User: Which surface of deoxynucleotide monophosphate kinase from Rhodobacterales does this 71-residue minibinder cover?

Target: MDPKNNRPWAARCAADSKRPPRILVIGHGRHGKDTAAAMLAKATRGSFVSSSEFAAQKAVFPLVSDLYPDWKAAYADRANHRELWYHAIRAYNLRPGPTLTEQILADHDIYVGMRSRAEFERSRNLFDLVIWVDRSKVLPPEQGYSMELTVEDADWVLDNNRCLKQLEVQTVAVVLEYCW

Starting binder: MSISVVIRLKFIIEEALEAGGGTFDAKELVELAEDLDDDELDDALELLFAFFSSTDEEELEEYFEEMREEE

Folding the sequences together gives this model.
Amino acid sequence: MDPKNNRPWAARCAADSKRPPRILVIGHGRHGKDTAAAMLAKATRGSFVSSSEFAAQKAVFPLVSDLYPDWKAAYADRANHRELWYHAIRAYNLRPGPTLTEQILADHDIYVGMRSRAEFERSRNLFDLVIWVDRSKVLPPEQGYSMELTVEDADWVLDNNRCLKQLEVQTVAVVLEYCW
Amino acid sequence: MSISVVIRLKFIIEEALEAGGGTFDAKELVELAEDLDDDELDDALELLFAFFSSTDEEELEEYFEEMREEE
Repeated sequence: MDPKNNRPWAARCAADSKRPPRILVIGHGRHGKDTAAAMLAKATRGSFVSSSEFAAQKAVFPLVSDLYPDWKAAYADRANHRELWYHAIRAYNLRPGPTLTEQILADHDIYVGMRSRAEFERSRNLFDLVIWVDRSKVLPPEQGYSMELTVEDADWVLDNNRCLKQLEVQTVAVVLEYCW
Repeated sequence: MSISVVIRLKFIIEEALEAGGGTFDAKELVELAEDLDDDELDDALELLFAFFSSTDEEELEEYFEEMREEE
């Protein structure tokens, strides 16, 4: 079999000196950012990790390890402690070492769930593409102050107000346009 | 599967392959998808991911021919 006939898309991009695009996925809570990220990862042969789970392990749980049995317990309780999470993550990223964003992008291609304007402005140049996932026709936007980014910060808007198959077509279309 | 959908998808994929990423219009694919019913969406996604798995035009053409023969 001709090797070119068996190469996946990601391998062909690497042969052309391209790597999987570094993608930031943003949007309101429960609008489907993790779902969209999984679809994007599939289409690009890239990888992602939940930024909130990563932050739980690196930034938050070390501060409260005497109160929870493990990072998963702290993560499950995060909705009751939004200000703790906000400030812990900000403090972590002010350390003299690499930020959470830089650490995630060292091993993964897709970052999911950035909320801070300051972190976005500092990190924007690390990403090739910024995608907003919108489900506002089905679920209201979040109340309150925890989401500082808007749809205007994104290069692309994925419409997650229809079925999942429609969302997946859009993720493929974005990948085709970006990479071809 | 509708023959029209197969032909339109094949055309879109072939243009993307020839032009590279700079001339592909993602909105054309999204607009095509808006007119598809659930079964057509299943077929469209299967074709699109066969493309990503192979990027081999001969393999994609064989897949299209198999679908046409099943009609």

Model: It lies mainly along the target's C-terminal helix, covering a nonpolar strip of Val169, Val172, Ala173 and Leu176. Around that strip sit the target's Lys165, Gln166, Glu168 and Glu177, its Trp156 and Trp180, and a neighboring stretch from Lys42 to Arg45. Every structure and outcome here is a computed prediction, with no binding measurement behind it.

User: What does swapping the binder's Phe49 to Tyr do?

Model: Predicted binding is improved, and this variant becomes the incumbent, the best design so far and the base for further swaps. Phe49, in helix 3, rests against target Lys42, Ala43, Glu168 and Val172. Tyrosine gives up Ala43 but adds a hydrogen bond to Glu168 as the binder shifts. A ring with a polar tip probably suits this border between nonpolar and charged surface.

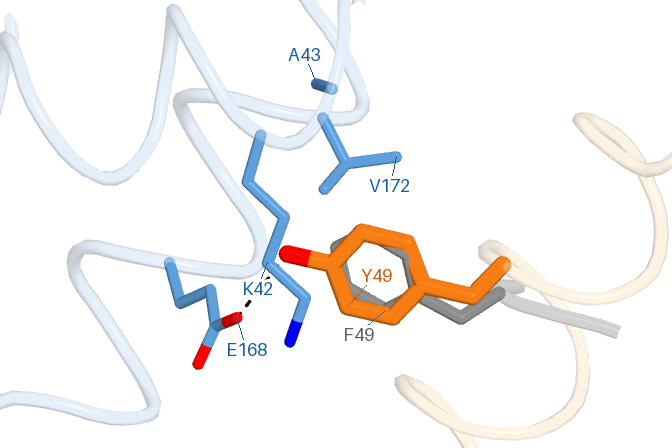
Phe49 to Tyr, with the old side chain gray, the new one orange, and target Lys42, Ala43, Glu168 and Val172 blue. Only one of the repeated predictions is pictured each time, with dashes for its possible hydrogen bonds; the description keeps to bonds found in a majority of the models.

User: What about Leu17 to Gln, Ala19 to Asp, Gly21 to Arg and Ala26 to His?

Model: This variant is expected to be a weaker binder than the incumbent. The binder moves, position 17 leaves target Trp180, and position 21 loses its backbone hydrogen bond to that residue. In helix 2, His26 lacks alanine's backbone hydrogen bond to target Glu177. Any of these losses could matter.

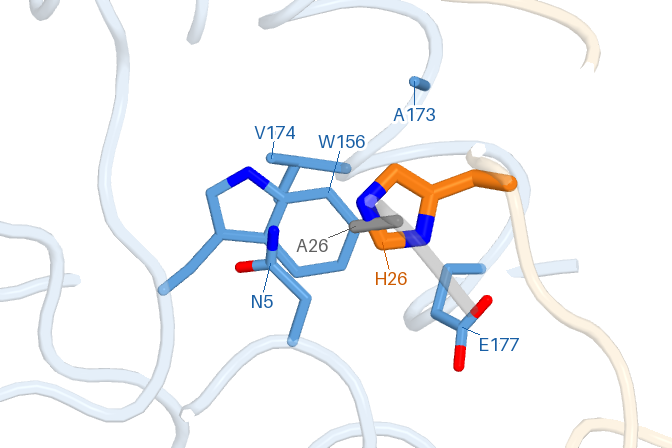
Ala26 to His near target Trp156, Ala173 and Glu177.

User: And Ala19 to Leu, Glu34 to Asp and Phe51 to Tyr?

Model: Together they are predicted to be harmful. Asp34 gains a salt bridge to target Arg162 and a hydrogen bond to Gln166, but binder Ala33 loses its own bond to Gln166. Tyr51 also abandons phenylalanine's contacts with target Leu176 and Trp180, which may outweigh the polar gains.

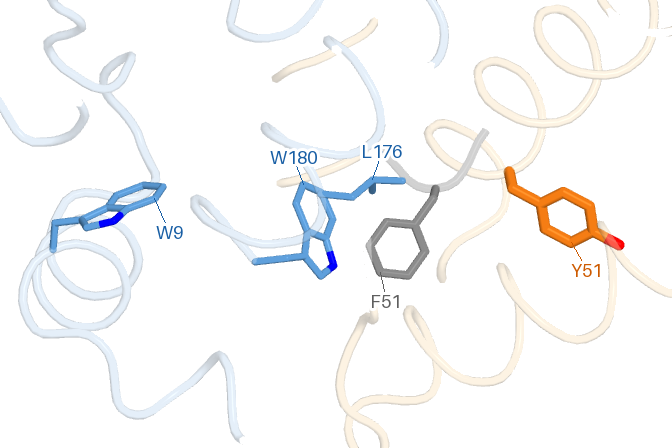
Phe51 to Tyr beside target Trp9, Leu176 and Trp180.

User: How do Ala33 to Gly, Leu41 to Phe and Phe52 to Trp fare?

Model: Predicted binding is greatly reduced. All three original residues touch the target's C-terminal helix, but the variant cannot be placed reliably, so its contacts are unknown. Glycine might loosen helix 2, or the larger rings might crowd the interface.

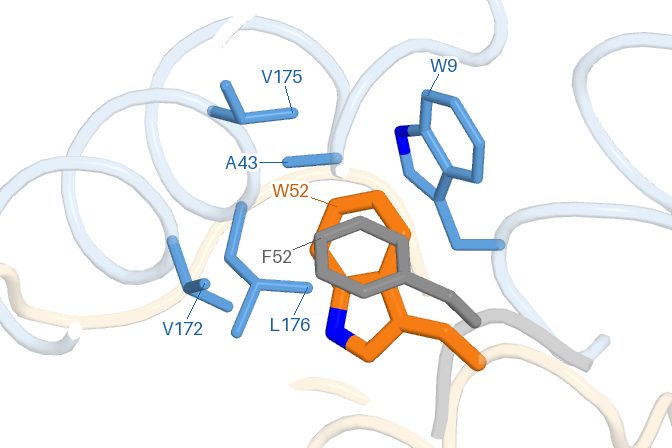
Phe52 to Trp, laid onto the earlier design's pose, near target Ala43, Val172 and Leu176.

User: What happens with Leu17 to Lys, Gly21 to Asp and Phe52 to Arg?

Model: Predicted binding is essentially unchanged, so the incumbent stays. Positions 17 and 21 let go of target Trp180. Arg52 trades contact with target Val172 and Val175 for a hydrogen bond to the Ala43 backbone, near the like-charged Arg45. Gains and losses may cancel.

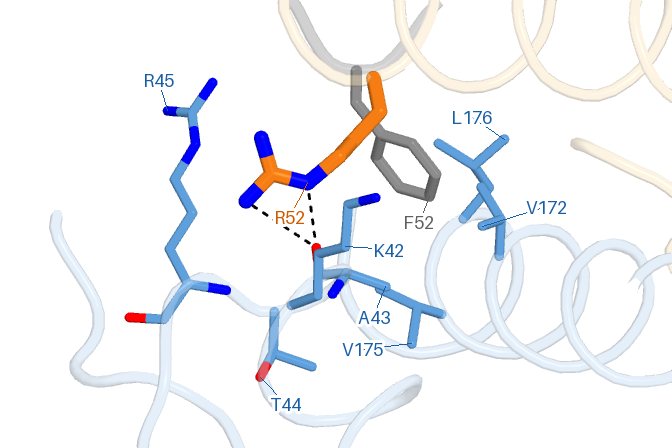
Phe52 to Arg among target Ala43, Arg45 and Leu176.

User: And Gly21 to Ser alone?

Model: It is predicted to be harmless, but brings no gain and is not kept. This loop residue exchanges its backbone hydrogen bond with target Trp180 for packing against it, suggesting that the bond is dispensable.

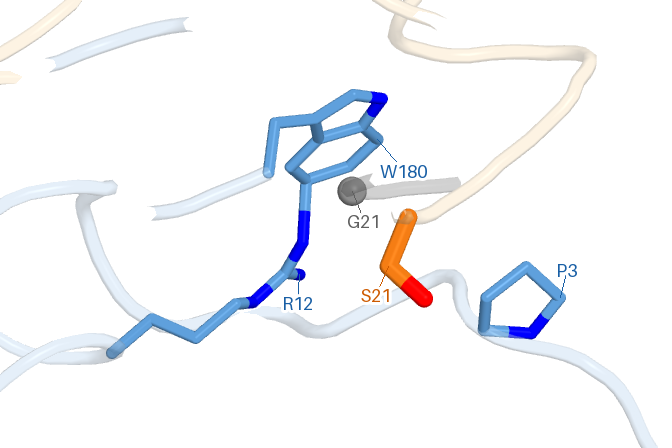
Gly21 to Ser near target Pro3, Arg12 and Trp180.

User: What of Ala33 to Ser, Phe52 to Arg and Thr55 to Asp?

Model: This variant is expected to be a stronger binder and becomes the incumbent. Ser33 hydrogen-bonds to target Gln166, as alanine's backbone did. Arg52 replaces largely nonpolar contacts with hydrogen bonds to the target backbone at Lys42 and Ala43, whose carbonyls plausibly suit its guanidinium group. Asp55 only grazes target Pro8. Since Arg52 also appears in a neutral variant, it cannot take the credit alone.

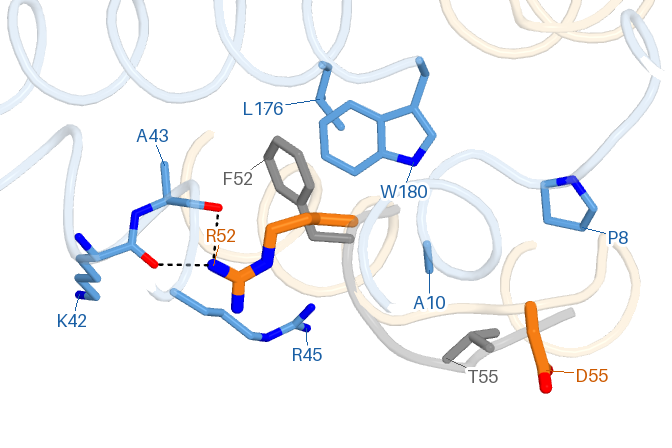
Phe52 to Arg and Thr55 to Asp near target Pro8, Lys42, Ala43 and Arg45.

User: How about Ala16 to Ser, Asp25 to Asn and Asp56 to Thr?

Model: Predicted binding stays about the same, and none is carried forward. Before and after, position 16 has no lasting contact, while loop positions 25 and 56 merely brush target Glu177 and Pro8, respectively.

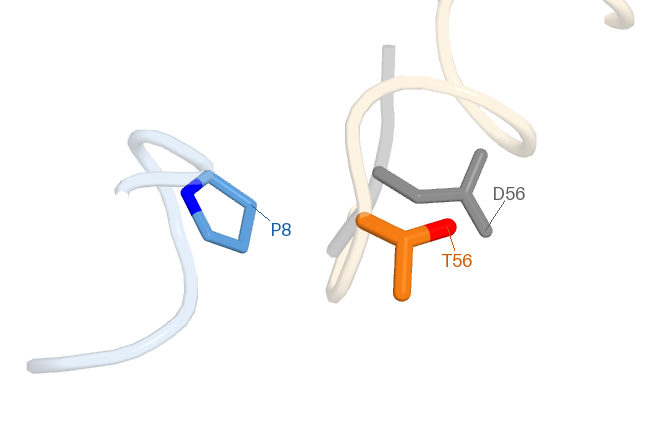
Asp56 to Thr beside target Pro8.

User: What comes of Leu29 to Val, Val30 to Ile and Phe64 to Met?

Model: The set is predicted to be helpful and joins the incumbent. In helix 2, the smaller Val29 keeps target Ala173 but loses Val169, while the longer Ile30 reaches Trp156 as well as Gln170. Binder Ala16 and Leu17 gain contact with target Trp180, and Met64 stays off the interface. Redistributing nonpolar bulk may seat the helix better.

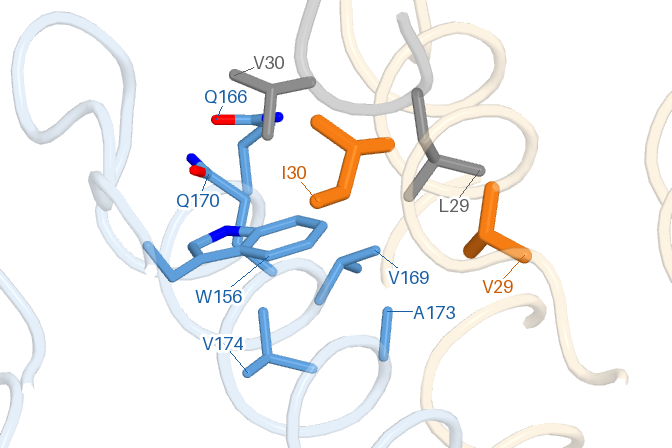
Leu29 to Val and Val30 to Ile near target Trp156, Val169, Gln170 and Ala173.

User: And Gly20 to Pro?

Model: Predicted binding is about unchanged, so glycine stays. Proline has no backbone NH to donate, and loop positions 20 and 22 both lose hydrogen bonds to target Trp180. Those bonds apparently contribute little.

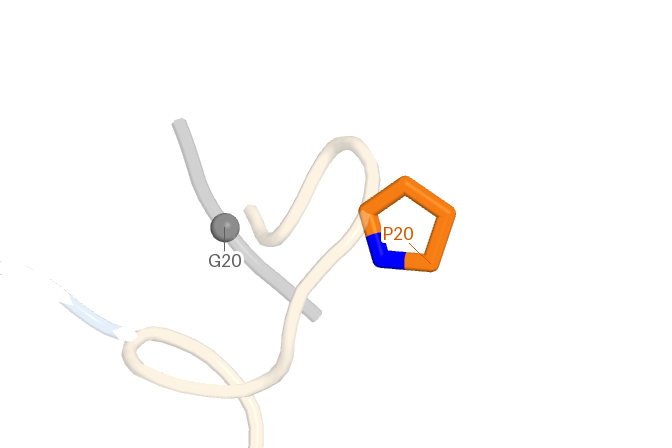
Gly20 to Pro, with the old binder laid onto the new pose and no target residue close enough to draw.

User: What about Ala16 to Ile, Glu34 to Gln and Tyr49 to Arg?

Model: A much weaker binder is expected. Arg49 forms a salt bridge with target Glu168 but loses the ring's packing against Lys42, Glu168 and Val172. Neutral Gln34 still touches target Arg162 but cannot keep the salt bridge, and Ile16 and its neighbors release target Trp180. The cost could come from any of these sites.

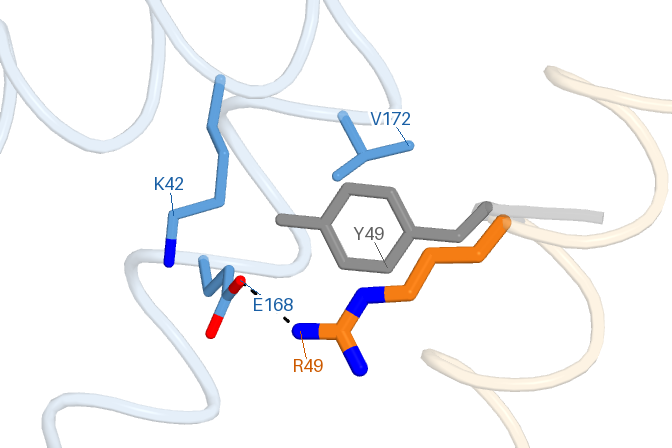
Tyr49 to Arg beside target Lys42, Glu168 and Val172.

User: How do Phe24 to Val, Ala26 to Arg and Arg52 to Lys compare with the incumbent?

Model: They are predicted to be very harmful. Phe24 spans target Ala173, Leu176, Glu177 and Trp180, whereas valine reaches only Leu176. Arg26 gains a salt bridge to target Glu177, and Lys52 keeps the bond to target Ala43, but the binder shifts and helix 1 leaves Trp180. The new charge pair seemingly cannot repay the lost packing.

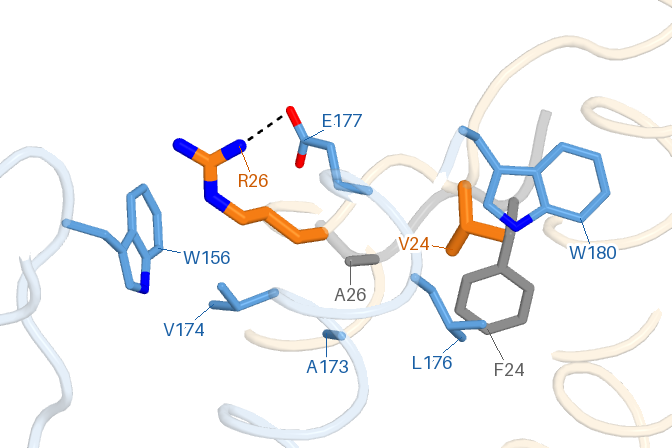
Ala26 to Arg and Phe24 to Val near target Trp156, Leu176 and Glu177.

User: And Leu17 to Glu, Ala26 to Phe and Glu34 to Gln?

Model: Predicted binding is sharply reduced. Phe26 loses alanine's contact with target Trp156 and its backbone bond to Glu177, and the binder repositions, perhaps to accommodate the ring. Glu17 leaves target Trp180, and Gln34 again forfeits the salt bridge to target Arg162.

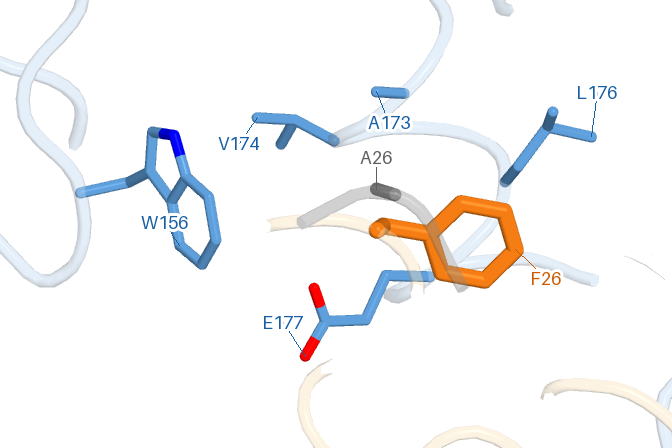
Ala26 to Phe near target Trp156, Ala173, Leu176 and Glu177.

User: What do Ala44 to Val, Phe51 to Val, Ser53 to Asp and Glu57 to Ala do?

Model: Predicted binding is improved, making this the incumbent. In helix 3, Val44 reaches target Val169, which alanine did not, and Asp53 turns a glancing contact with target Arg45 into a salt bridge. Val51 keeps target Leu176 but loses Trp180, and Ala57 has no lasting contact. The added packing and charge pairing plausibly outweigh the loss of backbone bonds to Trp180 from binder positions 16, 20 and 22.

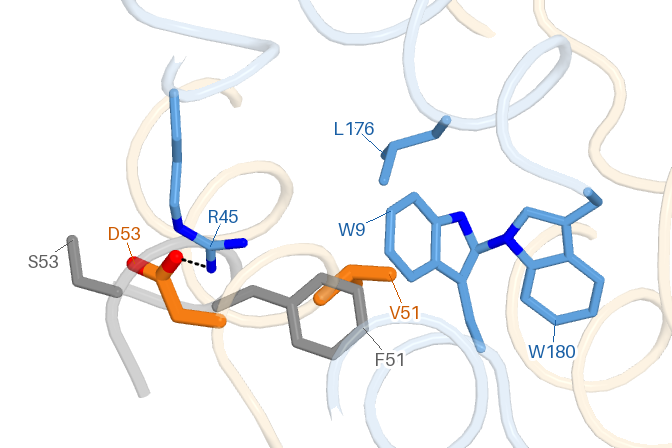
Phe51 to Val and Ser53 to Asp near target Arg45, Leu176 and Trp180.

User: What about Gly21 to Glu, Leu48 to Tyr, Tyr49 to Arg and Asp53 to Glu?

Model: This is expected to be a far weaker binder. Leu48 lies on target Val169, Val172 and Leu176; tyrosine keeps only Val172 of these and bonds to the Ala43 backbone. Arg49 again trades ring packing for a salt bridge, Glu53 pairs with target Lys42 instead of Arg45, and Glu21 finds no partner. The binder shifts, and its Val44 and Val51 lose their contacts, so poorer coverage of the nonpolar strip is a likely cause.

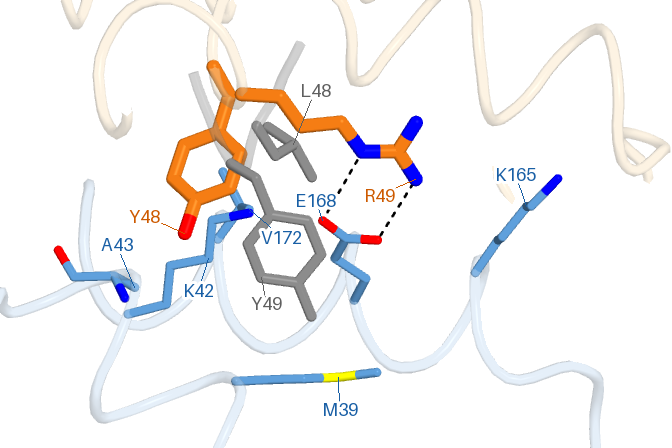
Leu48 to Tyr and Tyr49 to Arg, with the old binder laid onto the new pose, near target Ala43, Glu168 and Val172.

User: And Ala16 to Ser, Gly20 to Pro and Glu69 to Ala?

Model: The combination is predicted to be harmful. Ser16 loses alanine's contact with target Trp180, and binder Arg52 loses its bond to target Ala43. Positions 20 and 69 are off the interface either way. Ser16 and Pro20 each appear in neutral variants of earlier incumbents, so the cause is uncertain.

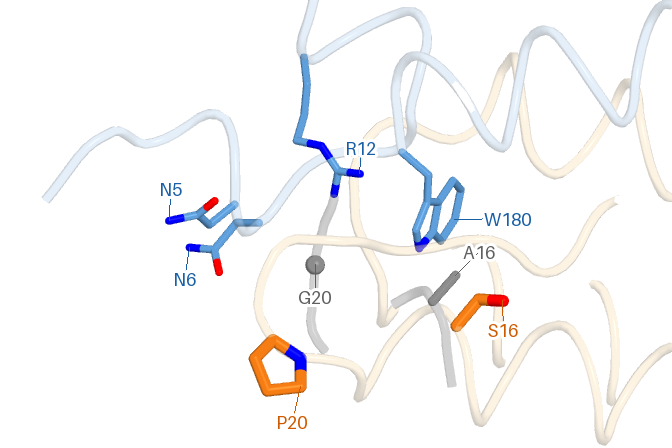
Ala16 to Ser and Gly20 to Pro near target Arg12 and Trp180.

User: How do Ala26 to Val, Asp38 to Ala, Arg52 to Lys and Ser54 to Ala fare?

Model: Predicted binding is heavily reduced. Val26 loses the backbone bond to target Glu177, Ala38 cannot form aspartate's salt bridge with target Lys165, and Lys52 bonds to the backbone of target Ala43 but no longer Lys42. Ala54 gives up only a faint touch on target Ala10. The polar losses probably add up.

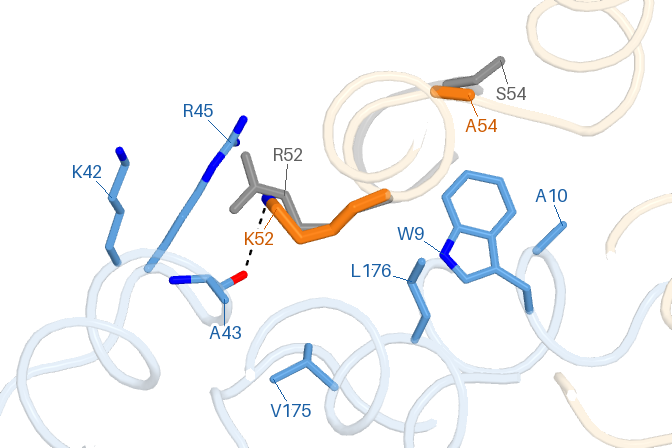
Arg52 to Lys and Ser54 to Ala near target Ala10, Lys42, Ala43 and Arg45.

User: Which design is best overall?

Model: It is the incumbent carrying Val29, Ile30, Ser33, Val44, Tyr49, Val51, Arg52, Asp53, Asp55, Ala57 and Met64. It is expected to be a far stronger binder than the starting design, and its interface is predicted with confidence.

Final binder: MSISVVIRLKFIIEEALEAGGGTFDAKEVIELSEDLDDDELDDVLELLYAVRDSDDAEELEEYMEEMREEE

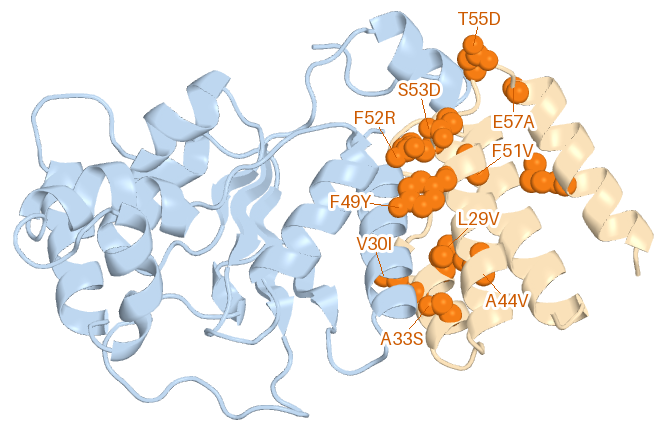
The final complex, with the target pale blue, the binder pale orange and side chains that differ from the start as orange spheres.

User: What does this target want from a binder?

Model: The predictions favor nonpolar cover for the target's Val169, Val172, Ala173 and Leu176, supplied by binder Phe24, Val29, Val44, Leu45, Leu48 and Val51, with Ile30 against target Trp156. They favor a small residue at binder position 26, where alanine sits against Trp156 and bonds through its backbone to target Glu177. At position 49 they favor tyrosine, the only gain traced to a single swap.

Around that core, the favored design pairs binder Glu34 with target Arg162, binder Asp38 and Asp42 with target Lys165, and binder Asp53 with target Arg45. Its Ser33 hydrogen-bonds to target Gln166, and its Arg52 to the target backbone at Lys42 and Ala43. Loop hydrogen bonds to target Trp180 appear optional.

The predictions disfavor variants with larger residues at binder position 26, arginine at 49, lysine at 52, neutral residues at 34 or 38, or bulkier aromatics at 41, 48 or 52, although each of these comes only alongside other swaps. Above all, they argue against giving up nonpolar packing at the center to gain a salt bridge.